# Redesigning an antibody Fv against a Dialister DUF739 family protein

Target, a DUF739 family protein from Dialister: MRGKERPKFKYDYLRGFIRENFETLANYASFLGISPSTLNDRLNGNTSFTQDDIYKTANFALDRKLTAAEVDLLFFNF

Starting Fv, numbered sequentially along each chain: VH: EVKLEESGGGLVQPGGSMKLSCVASGIDISEYRMSWVRQSPEKGLEWVAEIDHESNNYATHYAASVKGRFTISRDDSKSSVYLQMNNLRPEDTGIYYCTTGTGGVSARNYWGQGTSLTVSS VL: DIVLTQSPASLAVSLGQRATISCRASESASIDGVNFLNWFQQRPGQPPKLLIYAASLLKSGVPARFSGSGSGTDFSLNIHPMEEDDTAMYFCQQSRELPWTFGGGTKLEIK

Computed backbone of the complex, before any changes:
Amino acid sequence: MRGKERPKFKYDYLRGFIRENFETLANYASFLGISPSTLNDRLNGNTSFTQDDIYKTANFALDRKLTAAEVDLLFFNF
Amino acid sequence: EVKLEESGGGLVQPGGSMKLSCVASGIDISEYRMSWVRQSPEKGLEWVAEIDHESNNYATHYAASVKGRFTISRDDSKSSVYLQMNNLRPEDTGIYYCTTGTGGVSARNYWGQGTSLTVSS
Amino acid sequence: DIVLTQSPASLAVSLGQRATISCRASESASIDGVNFLNWFQQRPGQPPKLLIYAASLLKSGVPARFSGSGSGTDFSLNIHPMEEDDTAMYFCQQSRELPWTFGGGTKLEIK
Repeated sequence: MRGKERPKFKYDYLRGFIRENFETLANYASFLGISPSTLNDRLNGNTSFTQDDIYKTANFALDRKLTAAEVDLLFFNF
Repeated sequence: EVKLEESGGGLVQPGGSMKLSCVASGIDISEYRMSWVRQSPEKGLEWVAEIDHESNNYATHYAASVKGRFTISRDDSKSSVYLQMNNLRPEDTGIYYCTTGTGGVSARNYWGQGTSLTVSS
Repeated sequence: DIVLTQSPASLAVSLGQRATISCRASESASIDGVNFLNWFQQRPGQPPKLLIYAASLLKSGVPARFSGSGSGTDFSLNIHPMEEDDTAMYFCQQSRELPWTFGGGTKLEIK
């Protein structure tokens, strides 16, 4: 067996965060400045979240900055 | 269902003091920045004070018009927020609302029904 | 302070027509494409109710006839079609920087 494939990121916590703070995927997509279909591709693992997506979420989604642990949980969870 | 209920308003003479209370139910306020916003016919809606949650050391901020006279505080174990108002002026007259979410882009914005304060000259 | 100027101060609109309320900020209410501008509805004897956040994001439970647009210093609230239930005061509010400030309000009523 050669090396293992890199695990895909899991977005279950991000989906919960979106529901709580933006209510809908469409609202979160608008917040990021992307289409709903682009957001779905990212949530399904077809494309990656960009640094810009993570930056906006970490700095502007709440009335505070997210901690490194929160960013890890939302975007880098296995 | 989220509810914020203010109390403690009334009639007070200029120079007097009053303490407002806000009790929350249906949410855990320990994760919220809590605020007071007042409303009067002359000035409309005016943010008064805010107090952050424990993870930011309960940091407070005040509108310039009340700084030094008003003190915001919270007791998360009682799901409560307070506004101590000293040296009251007629200009402080209005309806005082307890609120969340005034400093962000979050959909988690809640308001109480308000409590009326009259500072008669 | 970021000063918000709403126009008009009062607006009468026929049932079924479009109502447009403008909010102009004295400084940009946007950072890196994120808009820190909210819209509230206030009916008589009630607290303000959030309608729109981040300029264009519709709060759940708010009818789709409400929409928001704009960026930077110029923002708009649109109501189309106008219904009797929409008679209220409307306020914009910025959350970009302290102190958090509100517009002076727009009274909207049926013509």

All structures here are computed, as is every judgment of whether a change helps, harms or preserves binding.

## Step 1: VH R33K

VH R33K leaves the Fv a stronger predicted binder. In CDR-H1, arginine rests against target D63 and hydrogen-bonds to its backbone, whereas lysine only grazes that residue. The positive charge stays near the aspartate, but the contacts do not explain the gain. This variant becomes the parent.

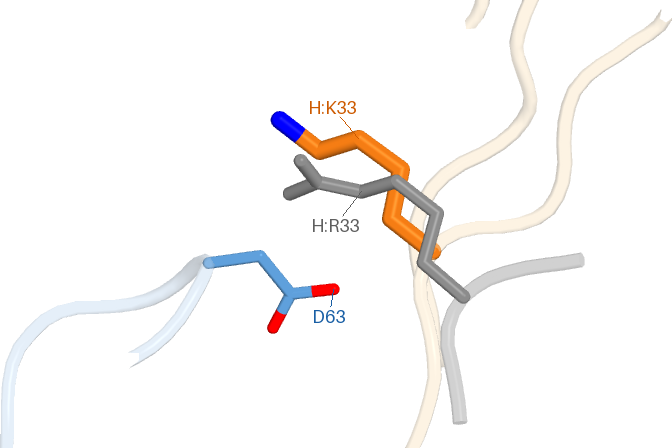
VH R33K beside target D63, with the old side chain in gray, the new one in orange and the target in blue. In every panel, a dashed line is a polar contact in that particular model; the text goes by what most predictions agree on, which may be fewer bonds.

## Step 2: VH R108Y

In the computational screen, VH R108Y weakens binding. This CDR-H3 arginine forms a salt bridge with target E20, while neutral tyrosine merely brushes E20 and N21. VH Y32 gains a hydrogen bond to E20, but VL D32, L57 and L58 lose contacts with target Y55, F22 and N27, respectively. The missing charge pair is a likely cause, and R108 stays.

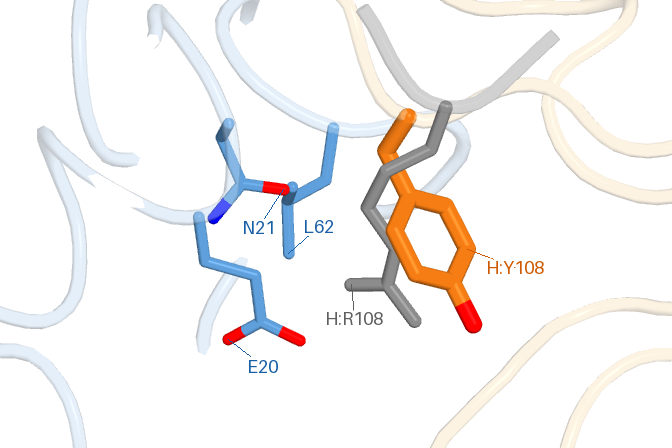
VH R108Y with target E20, N21 and L62.

## Step 3: VL K59Y

The computed verdict on VL K59Y is detrimental. Tyrosine still lies against target E23 but cannot replace the salt bridge made by this CDR-L2 lysine. VL S60 also loses a hydrogen bond to E23, and VH H53 its packing against target R64. E23 seems to need a charged partner, so K59 is kept.

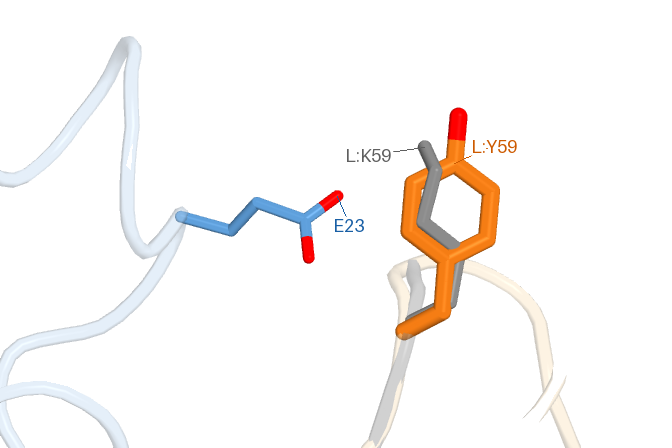
VL K59Y next to target E23.

## Step 4: VL I31L

By the model's reckoning, VL I31L binds about as well as the parent. Both side chains pack against target F60 from CDR-L1, suggesting that either hydrophobic shape suits the ring. Neighboring VL D32 picks up contact with F60 and drops its hydrogen bond to target Y55. The parent keeps I31.

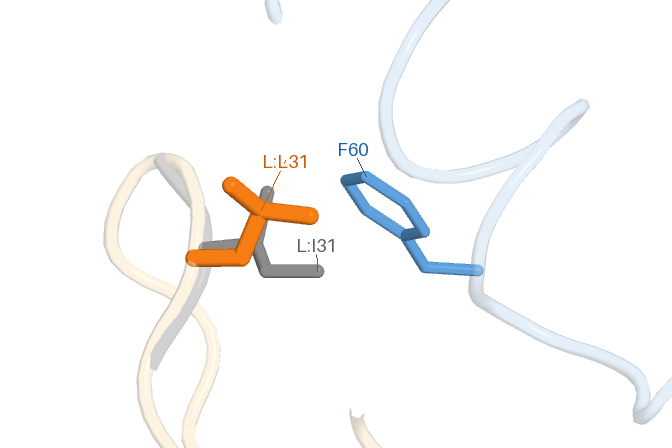
VL I31L alongside target F60.

## Step 5: VH H53R

Were the Fv to take on VH H53R, the expected result would be better binding. The CDR-H2 histidine packs against target R64, and arginine puts a like charge close to it, which would ordinarily be unfavorable. The longer, positive side chain may benefit from the adjacent target D63, though no such pairing appears at this step. R53 joins K33 in the parent.

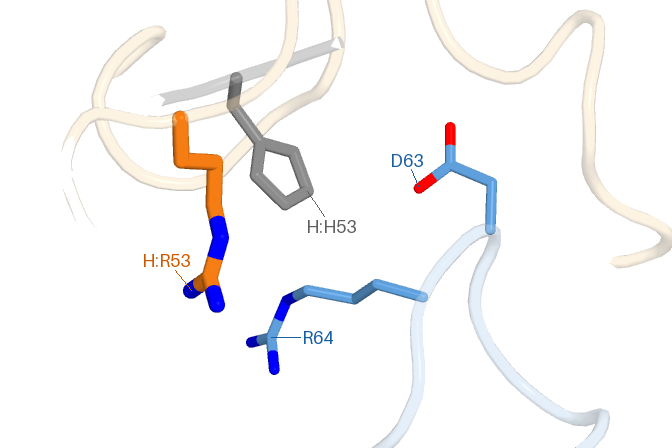
VH H53R with target D63 and R64.

## Step 6: VL D32A

VL D32A leaves an equally good binder, as modelled. The CDR-L1 aspartate packs against target Y55 and hydrogen-bonds to it, while alanine only skims Y55, K56 and F60. VL K59 also loses its packing on target E23. The hydrogen bond appears dispensable, perhaps because water can satisfy the same polar groups. With nothing gained, D32 remains.

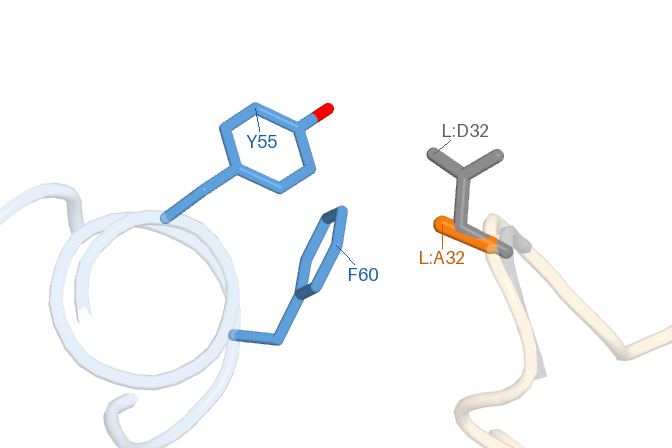
VL D32A near target Y55 and F60.

## Step 7: VH T102G

VH T102G is predicted to leave binding essentially unchanged. Neither residue at this CDR-H3 position holds a contact with the target. Further along the loop, VH V105 gains packing with target F31 and a backbone hydrogen bond with F60, and VH S106 bonds to target N21. Glycine may let the loop settle differently, but the change is not carried forward.

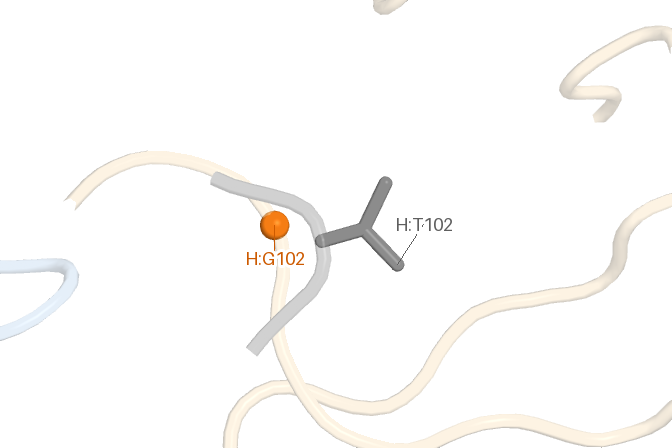
VH T102G, with no target residue near enough to show.

## Step 8: VL V34G

For VL V34G, the computed verdict is strongly detrimental. This CDR-L1 valine nestles against target F31, K56 and F60, and glycine loses all of that. VL D32 also stops packing against target Y55, although VH V105 reaches F31. Removing the valine probably leaves a gap in a central hydrophobic patch. V34 stays.

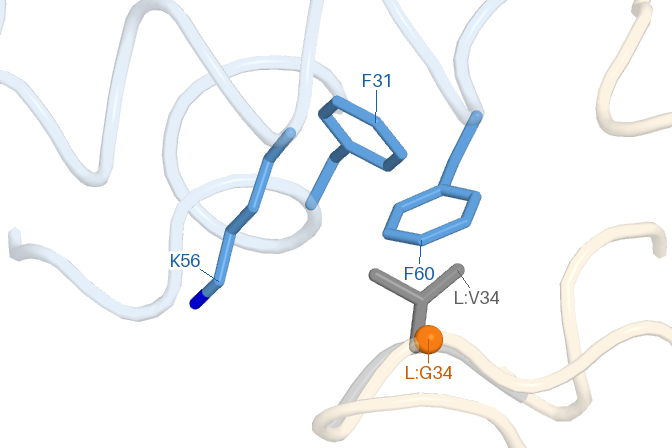
VL V34G among target F31, K56 and F60.

## Step 9: VL S95N

The model rates VL S95N about level with the parent. In CDR-L3, neither polar side chain engages the target consistently. VH V105 gains packing with target F31 and backbone hydrogen bonds with F60 and A61, while VL K59 loses packing on target E23. These shifts bring no net benefit, so S95 is retained.

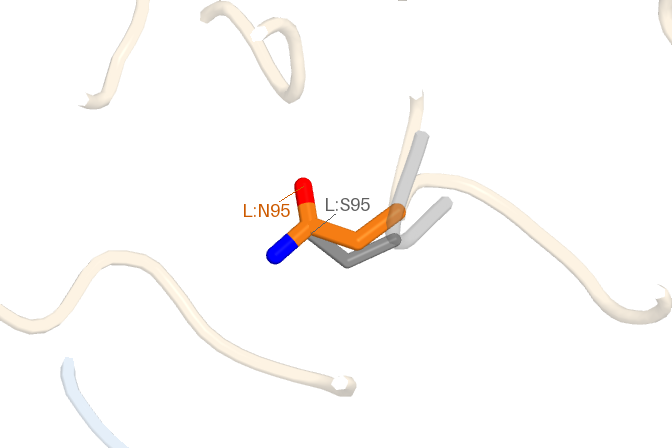
VL S95N, with no target residue close enough to appear.

## Step 10: VL L58H

With VL L58H, no real change in binding would be expected. In the parent, this CDR-L2 leucine lightly touches target E23 and N27. Histidine hydrogen-bonds to N27 through its backbone, as leucine does in the starting design, so side-chain identity probably matters little. The parent keeps L58.

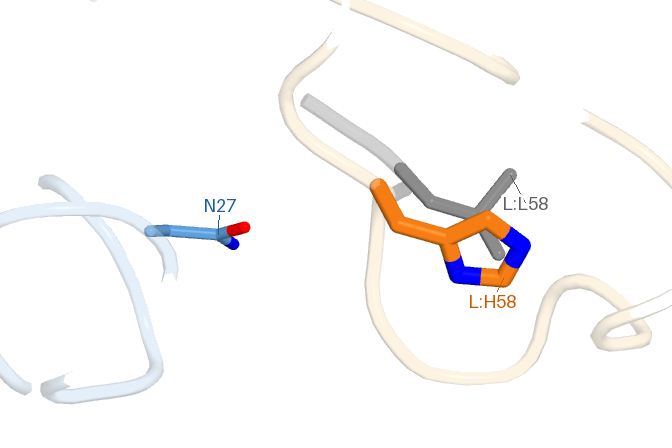
VL L58H beside target N27.

## Step 11: VL I31G

VL I31G makes the Fv a weaker predicted binder. Glycine gives up the packing against target F60 that both isoleucine and leucine provide. VL D32 comes into contact with F60, while VH K33 and VL K59 lose packing on target D63 and E23. Together with step 4, this suggests the position needs hydrophobic bulk. I31 stays.

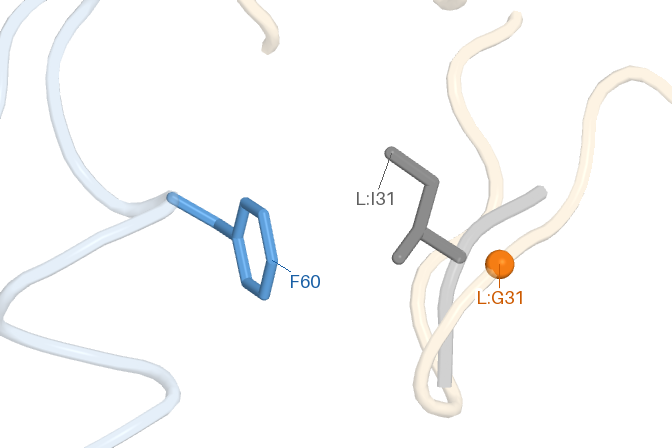
VL I31G near target F60.

## Step 12: VH S106T

The screen predicts much the same binding for VH S106T. Neither serine nor threonine makes a lasting target contact from this part of CDR-H3, so the extra methyl group apparently has little to act on. The parent is unchanged.

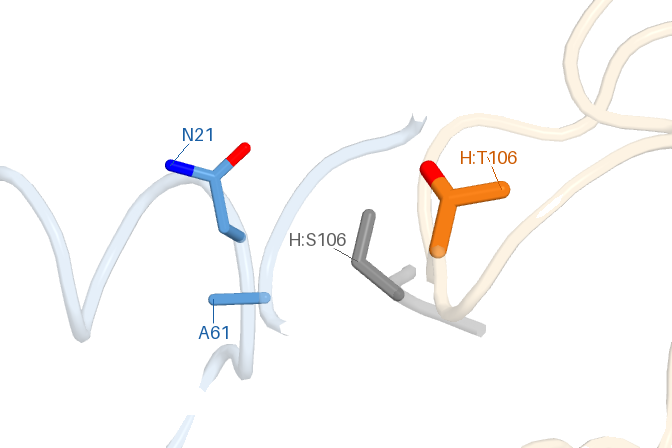
VH S106T with target N21 and A61.

## Step 13: VL F36I

VL F36I is computed to be detrimental. Both residues pack against target F60 from CDR-L1, and the only lost contact is the packing of VL K59 on target E23, which also disappears harmlessly in steps 6 and 9. A broad aromatic ring may cover F60 better than a smaller branched chain does. F36 is kept.

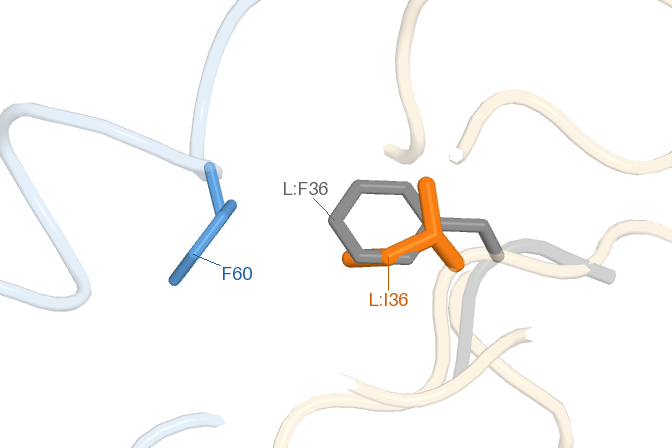
VL F36I against target F60.

## Step 14: VH R108L

By the model's estimate, VH R108L binds more weakly than the parent. Arginine packs against target E20 and N21 and pairs with the charge of E20, whereas leucine hardly reaches either. VH K33 and VL K59 also lose packing on target D63 and E23. Aromatic and aliphatic replacements both fall short, pointing to the salt bridge as what matters. R108 remains.

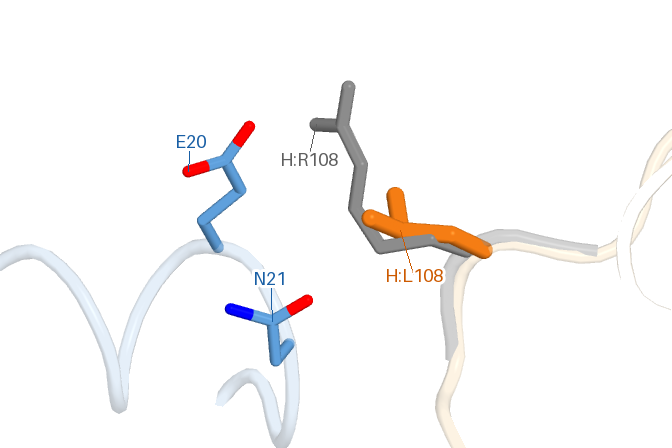
VH R108L near target E20 and N21.

## Step 15: VH Y32F

Adopting VH Y32F would be expected to improve binding. The change removes a hydroxyl from CDR-H1, and neither ring keeps a steady contact with the target. The contacts offer no explanation, so any benefit may be indirect. F32 is carried forward.

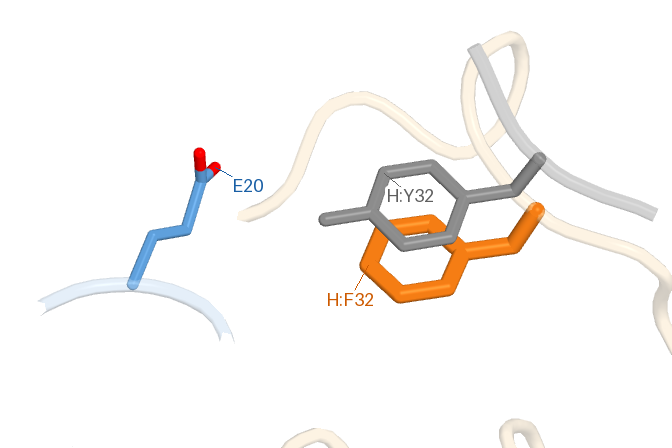
VH Y32F in the vicinity of target E20.

## The resulting design

The best design carries VH Y32F/R33K/H53R: VH: EVKLEESGGGLVQPGGSMKLSCVASGIDISEFKMSWVRQSPEKGLEWVAEIDRESNNYATHYAASVKGRFTISRDDSKSSVYLQMNNLRPEDTGIYYCTTGTGGVSARNYWGQGTSLTVSS VL: DIVLTQSPASLAVSLGQRATISCRASESASIDGVNFLNWFQQRPGQPPKLLIYAASLLKSGVPARFSGSGSGTDFSLNIHPMEEDDTAMYFCQQSRELPWTFGGGTKLEIK

It is predicted to bind far better than the starting Fv, with a confidently modelled interface. In this complex, VH K33 packs against target D63 and hydrogen-bonds to its backbone. VH R53 forms a salt bridge with D63, which may offset its closeness to target R64.

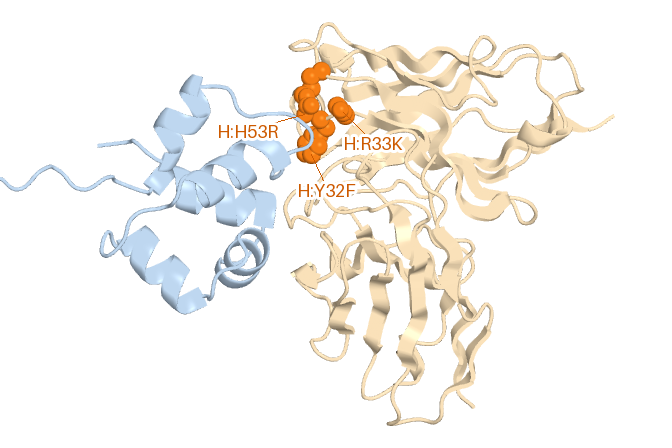
The whole final complex, with the target in pale blue, the Fv in pale orange and side chains that differ from the start as orange spheres.

## What this target wants

The predictions favor hydrophobic CDR-L1 side chains against the helical patch of target F31, K56 and F60. That means valine at VL 34, isoleucine or leucine at VL 31, and phenylalanine over isoleucine at VL 36. Glycine is best avoided at VL 31 and especially at VL 34.

They also favor positive partners for the target's acidic residues: VH R108 for E20, VL K59 for E23, and VH K33 and R53 near D63. Uncharged replacements at VH 108 and VL 59 lower predicted binding. Phenylalanine is preferred to tyrosine at VH 32, for unclear reasons.

VL Y53, L57 and S60 supply further contacts along target F22, E23 and N27, but their importance is untested. VL 32, 58 and 95 and VH 102 and 106 each tolerate the change tried, and extra hydrogen bonds alone do not reliably raise predicted binding.